# Editing a minibinder against vacuolar protein sorting-associated protein 16 like

Target, from Dissostichus eleginoides: MSFITANWNPLGEAFYRSWKSGPVVQVGWTVSDELLLVQEDGSVLIYDVFGTFKRHFSMGQEVVQSQVLEAQVFHSPYGTGVAIVTGSSRFTLATNIDDLKLRRLPEVPGLGPQSGSIVHMSVSFSYKYLALFTETGHLWDRPLHLQVSDQLGA

Starting minibinder: MRRRIILELSGALSDELKILVERRFQAAAAAADPDGDYDFSLSMAEVYDEDDDDDDPEYLVSLYARKDGNVYRVASKTFTKDELKRKFQ

Backbone model:
Amino acid sequence: MSFITANWNPLGEAFYRSWKSGPVVQVGWTVSDELLLVQEDGSVLIYDVFGTFKRHFSMGQEVVQSQVLEAQVFHSPYGTGVAIVTGSSRFTLATNIDDLKLRRLPEVPGLGPQSGSIVHMSVSFSYKYLALFTETGHLWDRPLHLQVSDQLGA
Amino acid sequence: MRRRIILELSGALSDELKILVERRFQAAAAAADPDGDYDFSLSMAEVYDEDDDDDDPEYLVSLYARKDGNVYRVASKTFTKDELKRKFQ
């Protein structure tokens, strides 16, 4: 059984919640100070700072079968984003959780069974690069091209 | 007993297609919760392949059940634009 603890509120109280929704791969913050949880089945759940559920979305149907190995919540001028990598070494990117347009990224060149599992993923602070680290010590990085569609108007 | 599904949309569907999607998932909601203990909601995302910038997106629709702040994915399905135009099978 896992917990989500609500952090300090203005009244100086901590909040606790018994977690039963499924395994969590990553926790992060949205630009609106919400808790964002990425689960192994690709579900993304968003709670306010008091632990009240707000909304959900999925990072992909195929992710349910492959499961999320690593996830990162990041921030850019376009909003809060989520990047995941799966057990099949596939990537999916949500550039703005408030306008859900999921982008499937191509496989990492040269990453194969001999590299072992992905054990860490990081989006650079500038949001322009993605790094992967494997259990065999192999490191990949690549540019993230956060395209802003004309519909977003940024 | 019919479940109320609260649609939480991140993209556009015509009102006609919203009704069809809701009807598709009503049976799944009822099967997942015969006693009526859960609230249900739908979400939708547009899905693009990075290598294919000319294609229309696919649409990922997911049904979730919620009880006491815990949220469970009941079903997900990705639809092509053509499938949405022709209604669900």
């Amino acid at each position: 059984m896992s917990f989500i603890t609500a952090n300090w509120n203005p009244l100086g109280e901590a909040f606790y919640r018994s977690w039963k929704s499924g395994p969590v791969v990553q926790v992060g913050w949205t630009v609106s100070d919400e808790l964002l949880l990425v689960q192994e089945d690709g579900s993304v759940l968003i709670y306010d700072v008091f632990g009240t559920f707000k909304r959900h979305f999925s990072m992909g149907q195929e992710v349910v079968q492959s499961q999320v190995l690593e996830a990162q919540v990041f921030h850019s001028p376009y909003g809060t984003g989520v990047a995941i990598v799966t057990g099949s070494s596939r990537f999916t990117l949500a550039t703005n959780i408030d306008d859900l347009k999921l982008r499937r990224l191509p496989e990492v060149p040269g990453l194969g069974p001999q590299s072992g599992s992905i054990v860490h993923m990081s989006v650079s602070f500038s949001y322009k690069y993605l790094a992967l680290f494997t259990e065999t010590g192999h490191l990949w990085d690549r540019p993230l091209h956060l395209q802003v569609s004309d519909q977003l108007g940024a | 007993m019919r479940r109320r599904i609260i649609l939480e949309l991140s993209g556009a569907l015509s009102d006609e297609l919203k009704i069809l999607v809701e009807r598709r998932f009503q049976a799944a909601a009822a099967a997942a919760d015969p006693d009526g203990d859960y609230d249900f909601s739908l979400s939708m995302a547009e899905v693009y392949d990075e290598d294919d910038d000319d294609d229309d997106p696919e649409y990922l629709v997911s049904l979730y059940a919620r009880k006491d702040g815990n949220v469970y994915r009941v079903a997900s399905k990705t639809f092509t634009k053509d499938e949405l135009k022709r209604k669900f099978q």

All structures and binding effects described here were computed, not measured.

## 1. Leu42 to Phe, Ser43 to Met, Tyr64 to His

With binder Leu42 changed to Phe, Ser43 to Met and Tyr64 to His, the modelled interaction got much weaker. No reliable pose emerged. Binder Ser43 had hydrogen-bonded to target His56, and Tyr64 to target Ser43 and the Phe57 backbone. Removing their hydroxyls may have hurt, but no edit was isolated.

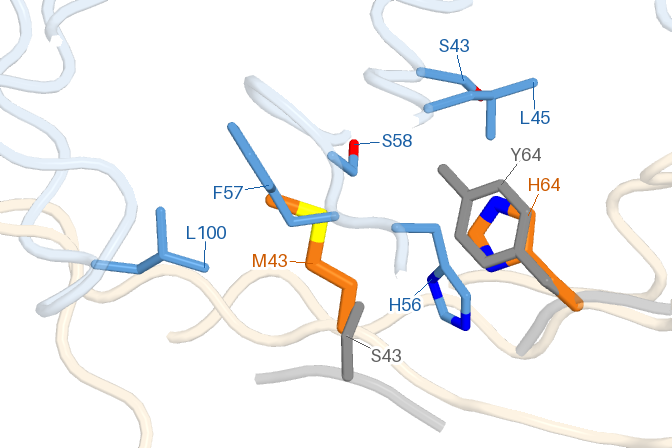
Tyr64 to His and Ser43 to Met overlaid on the earlier pose, with old side chains gray, new ones orange and target residues, including Ser43, His56 and Phe57, blue. Dashes in these pictures mark polar contacts in a single prediction; the description keeps to bonds found in a majority of the models.

## 2. Leu42 to Phe, Glu46 to Asp

Leu42 to Phe with Glu46 to Asp came out far behind in the prediction. The binder's placement became uncertain. Glu46 had made backbone hydrogen bonds with target Leu100 and Leu102 while resting against Lys101. The shorter Asp might support this less well, though Phe42 could equally be responsible.

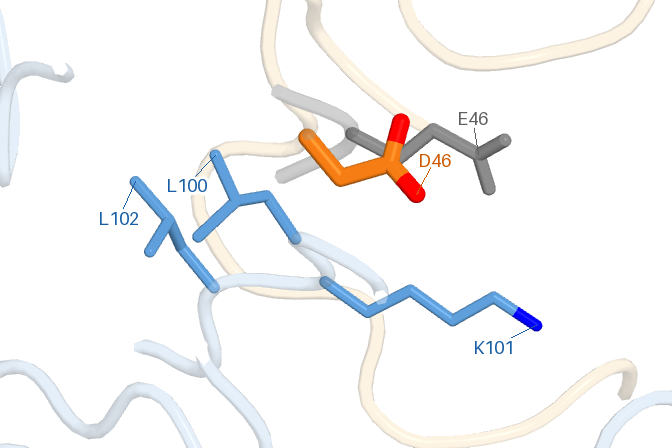
Glu46 to Asp, overlaid beside target Leu100, Lys101 and Leu102.

## 3. Tyr48 to Lys

Changing Tyr48 to Lys alone greatly weakened the modelled interaction, leaving no dependable pose. The tyrosine had lain against target Lys101, its backbone paired with Leu102 and Arg104. Replacing a ring with a positive charge beside a target lysine plausibly upset this strand pairing.

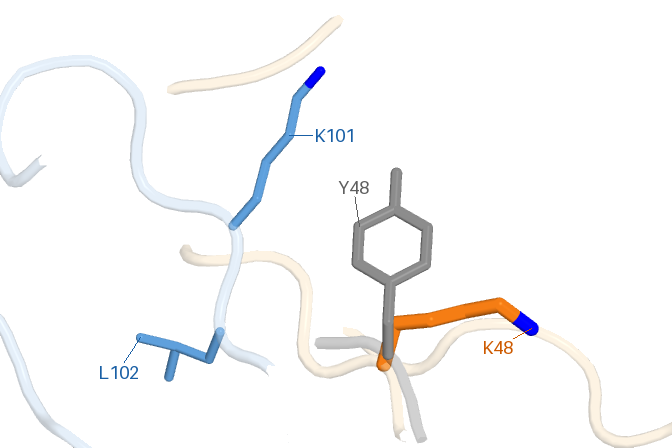
Tyr48 to Lys, overlaid near target Lys101 and Leu102.

## 4. Glu46 to Leu, Arg66 to Lys

Glu46 to Leu plus Arg66 to Lys finished far behind in the prediction. No convincing complex formed. Leu removed a negative charge beside target Lys101, while Lys replaced the flat guanidinium of an arginine that had leaned on target Phe53. Either could have mattered.

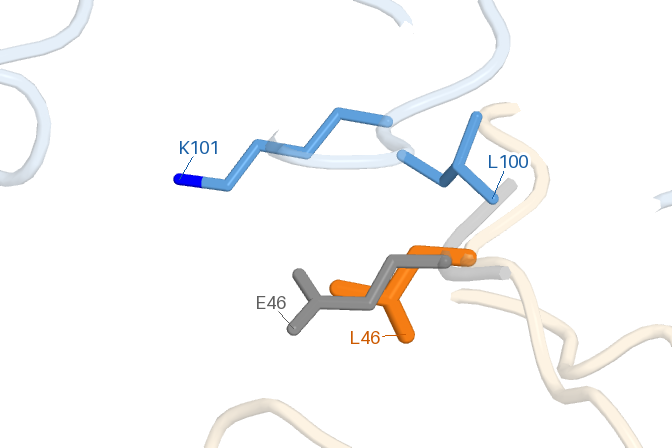
Glu46 to Leu, overlaid next to target Leu100 and Lys101.

## 5. Glu8 to Leu

After Glu8 to Leu, the modelled interaction got much weaker and the pose was unresolved. Glu8, in the binder's first strand, had only grazed target Arg55 and His56. Its charge may have suited that basic neighbourhood, but such faint contacts hardly explain the loss.

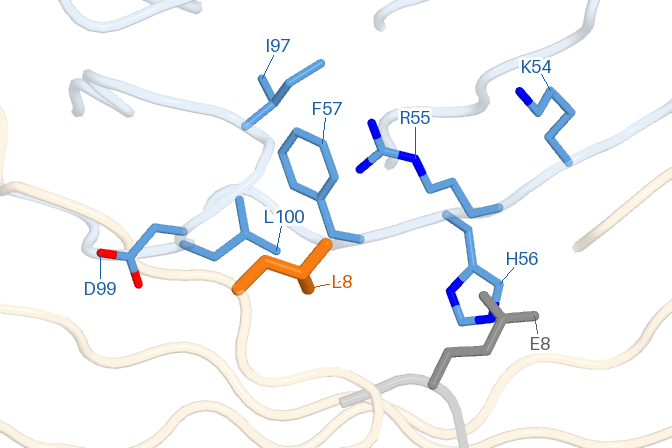
Glu8 to Leu, overlaid near target Lys54, Arg55 and His56.

## 6. Thr78 to Val

Thr78 to Val left the modelled interaction about unchanged and was not kept. Threonine had hydrogen-bonded to target Gln61 through backbone and side chain; the similarly shaped valine simply packed against it. Those bonds therefore seemed dispensable here.

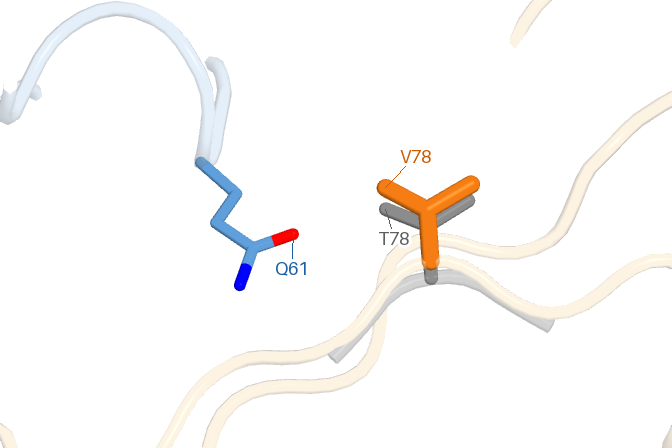
Thr78 to Val beside target Gln61.

## 7. Glu46 to Val, Asn70 to Phe

Glu46 to Val with Asn70 to Phe came out behind in the prediction. Val46 retained the backbone pairing and the contact with target Lys101. Phe70 lay against target Lys20 and Ser21 without asparagine's hydrogen bonds, and binder Tyr72 lost its hold on both. That polar patch may explain the decline, although the edits were not separated.

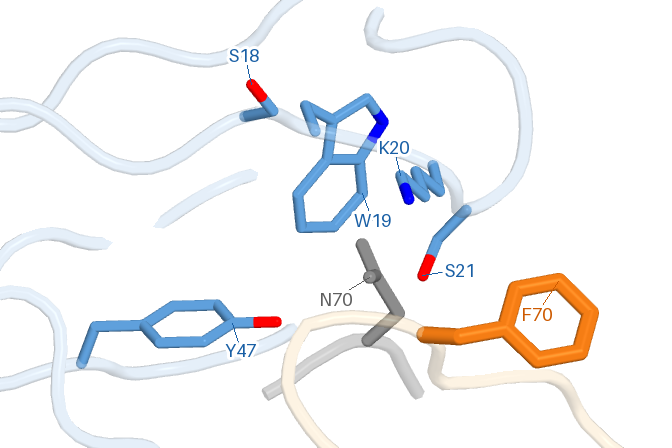
Asn70 to Phe near target Lys20 and Ser21.

## 8. Gly11 to Asn

With Gly11 to Asn, the modelled interaction got stronger, making this the best design so far. Neither residue at this loop position touched the target consistently. Elsewhere, binder Ser41 gained packing on target His56 and binder Ser43 on Phe57, while Asn70 let go of Lys20. The benefit was presumably indirect, perhaps from a less flexible loop.

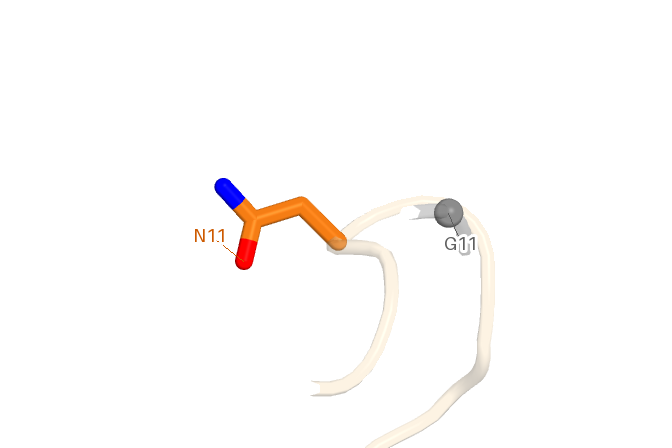
Gly11 to Asn, with the old binder overlaid on the new pose and no target residue close enough to draw.

## 9. Asp55 to Glu, Ser76 to Val

Adding Asp55 to Glu and Ser76 to Val put the design ahead in the prediction, and both edits were carried forward. Position 55 made no lasting target contact either way. Ser76 had only brushed target Ser58 and Gln61, whereas valine, well suited to a strand, nestled against both and Val64. That packing is the likelier explanation, though hydrogen bonds around target His56 also rearranged.

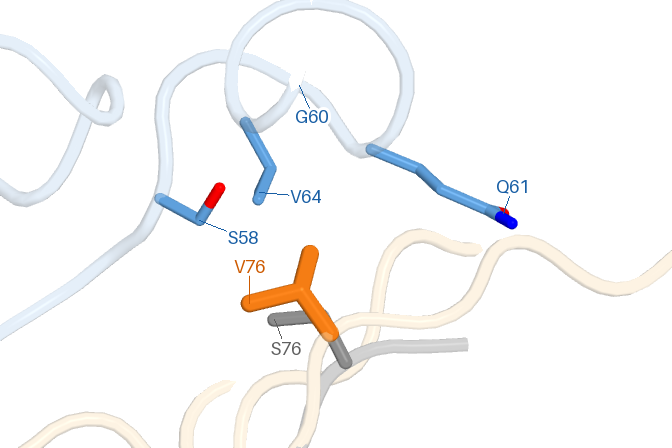
Ser76 to Val among target Ser58, Gln61 and Val64.

## 10. Glu8 to Arg, Glu58 to Ile, Gly69 to Ala

Together, Glu8 to Arg, Glu58 to Ile and Gly69 to Ala made the modelled interaction much weaker. No trustworthy pose remained. Ile58 could not preserve the salt bridge to target Arg104, Arg8 reversed a charge, and Ala69 added bulk to a loop near target Tyr47. Their individual costs were unknown.

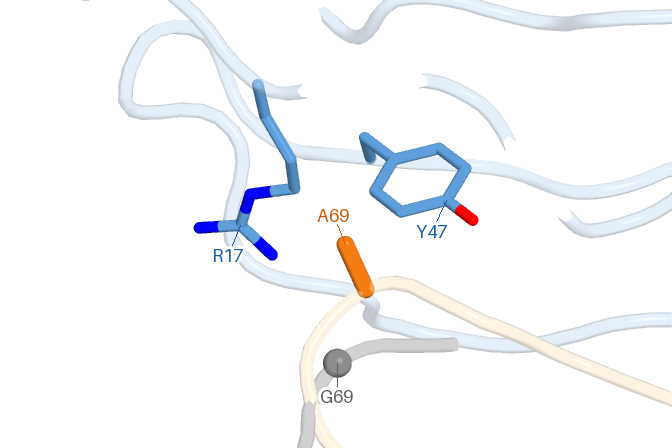
Gly69 to Ala, overlaid near target Arg17 and Tyr47.

## 11. Ala12 to Val, Glu50 to Met, Thr78 to Glu

The design with Ala12 to Val, Glu50 to Met and Thr78 to Glu fell far behind in the prediction. It found no settled placement. Ala12 had lacked steady contacts, and Thr78 had bonded to target Gln61. Glu50 had formed salt bridges with target Arg103 and Arg142, making neutral methionine a natural, though unproven, suspect.

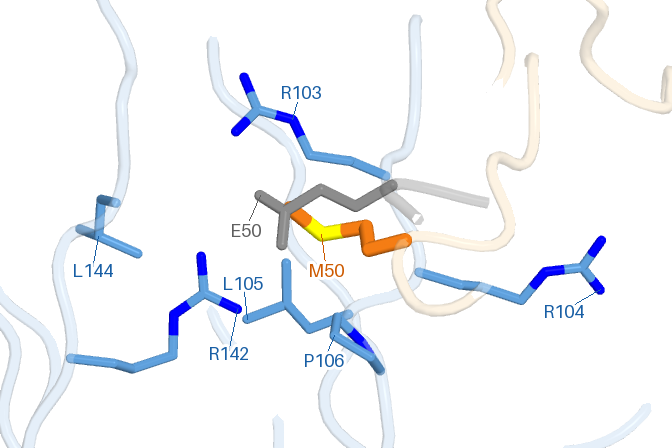
Glu50 to Met, overlaid among target Arg103, Leu105, Pro106 and Arg142.

## 12. Ala45 to Gly, Ser62 to Val, Arg66 to Lys

Ala45 to Gly, Ser62 to Val and Arg66 to Lys left the modelled interaction much weaker. Alanine's methyl had sat against target Leu100 and Leu102; glycine scarcely reached Leu100. Val62 packed against target Ser58, while binder Val76 lost Ser58 and Val64. Lys66 kept the Phe53 contact. Lost hydrophobic packing and a floppier strand probably contributed.

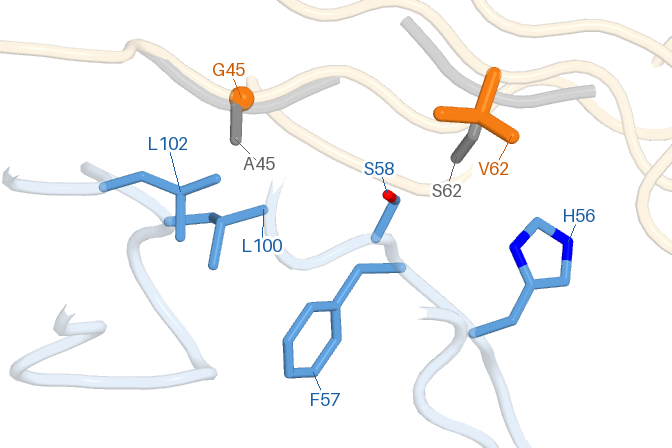
Ala45 to Gly and Ser62 to Val near target Ser58, Leu100 and Leu102.

## 13. Ile6 to Thr, Ser41 to Asn, Leu42 to Val

The combination of Ile6 to Thr, Ser41 to Asn and Leu42 to Val came out ahead in the prediction and became the best design so far. Position 41 traded target His56 for Phe53, position 42 still skimmed His56, and position 6 had no steady contact. The pose shifted, bringing binder Phe25 onto target Pro10 and Leu11, and Ala32 onto Phe15. This added hydrophobic surface may explain the gain, which cannot be assigned to one edit.

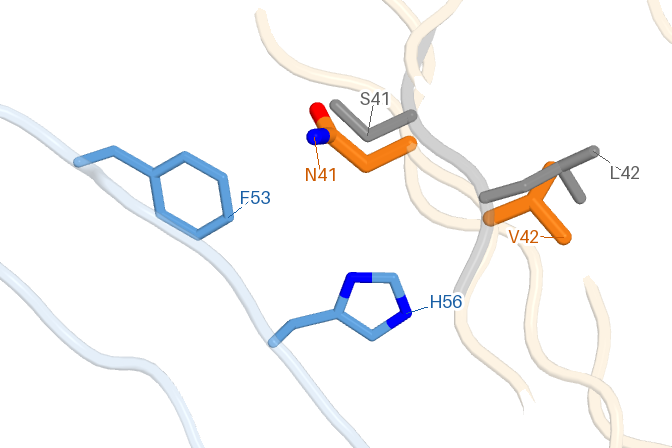
Ser41 to Asn and Leu42 to Val near target Phe53 and His56, with the old binder overlaid on the new pose.

## 14. Glu50 to Asp, Leu63 to Ala

With Glu50 to Asp and Leu63 to Ala, the modelled interaction got weaker. The shorter Asp50 kept its salt bridge to target Arg103 but lost Arg142 and Pro106. The pose moved, and binder positions 63 and 32 left target Phe15 for Trp8. Reduced reach at either edited site could account for the result.

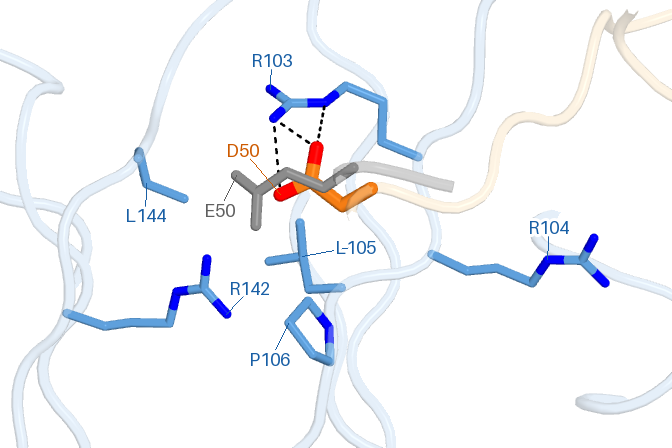
Glu50 to Asp near target Arg103, Pro106 and Arg142.

## 15. Ala28 to Tyr, Val47 to Tyr, Val74 to Leu

Ala28 to Tyr, Val47 to Tyr and Val74 to Leu came out about level in the prediction and were not adopted. Tyr28 extended its contact from target Pro10 to Trp8 and Asn9. Tyr47 hydrogen-bonded to target Glu62 but lost Leu102, and Leu74 gave up Trp19. Salt bridges appeared at target Arg90, while binder Glu58 lost its bridge to Arg104. Gains and losses apparently cancelled.

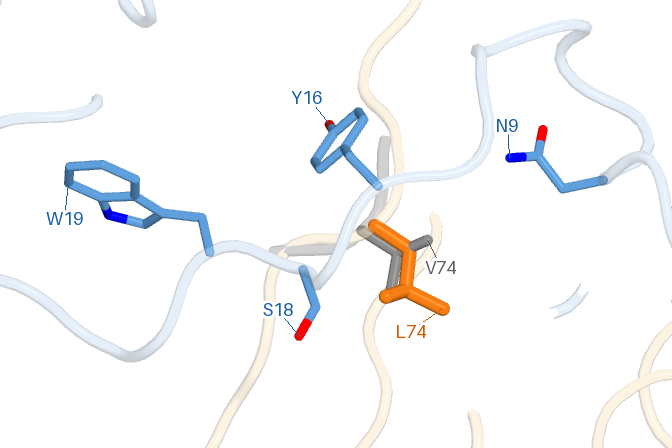
Val74 to Leu near target Asn9, Tyr16, Ser18 and Trp19.

## What this target wants

Design 13 was the best overall, far ahead of the start in the prediction and with a confidently modelled interface. It carried Ile6 to Thr, Gly11 to Asn, Ser41 to Asn, Leu42 to Val, Asp55 to Glu and Ser76 to Val.

Final sequence: MRRRITLELSNALSDELKILVERRFQAAAAAADPDGDYDFNVSMAEVYDEDDDDEDPEYLVSLYARKDGNVYRVAVKTFTKDELKRKFQ

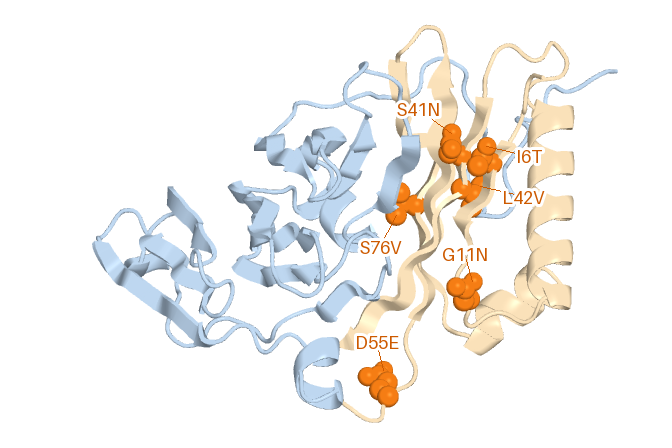
The final complex, with the target pale blue, the binder pale orange and side chains that differ from the start as orange spheres.

The predictions favored a binder strand paired through Glu46, Tyr48 and Glu50 with the backbone of target Leu100, Leu102 and Arg104, with a ring at position 48 against Lys101. Acidic residues suited the target's arginines: Asp49 and Glu58 for Arg104, and the long Glu50 for Arg103 and Arg142. Hydroxyl-bearing binder Ser43, Ser62 and Tyr64 served the region around target His56.

Small hydrophobic side chains fitted at Ala45 and Val47 against target Leu102, and at Val76 against Gln61 and Val64. Larger ones, Phe25, Phe40 and Leu63, covered the target's Pro10, Leu11, Phe15 and Trp19 patch.

The clearest things to avoid were Lys at binder position 48 and Leu at position 8, each predicted to be very costly alone. Less certainly, since these edits came in groups, the predictions disfavored replacing Glu46, shortening or neutralizing Glu50, removing the charge at position 58, and putting Phe at 42 or Gly at 45.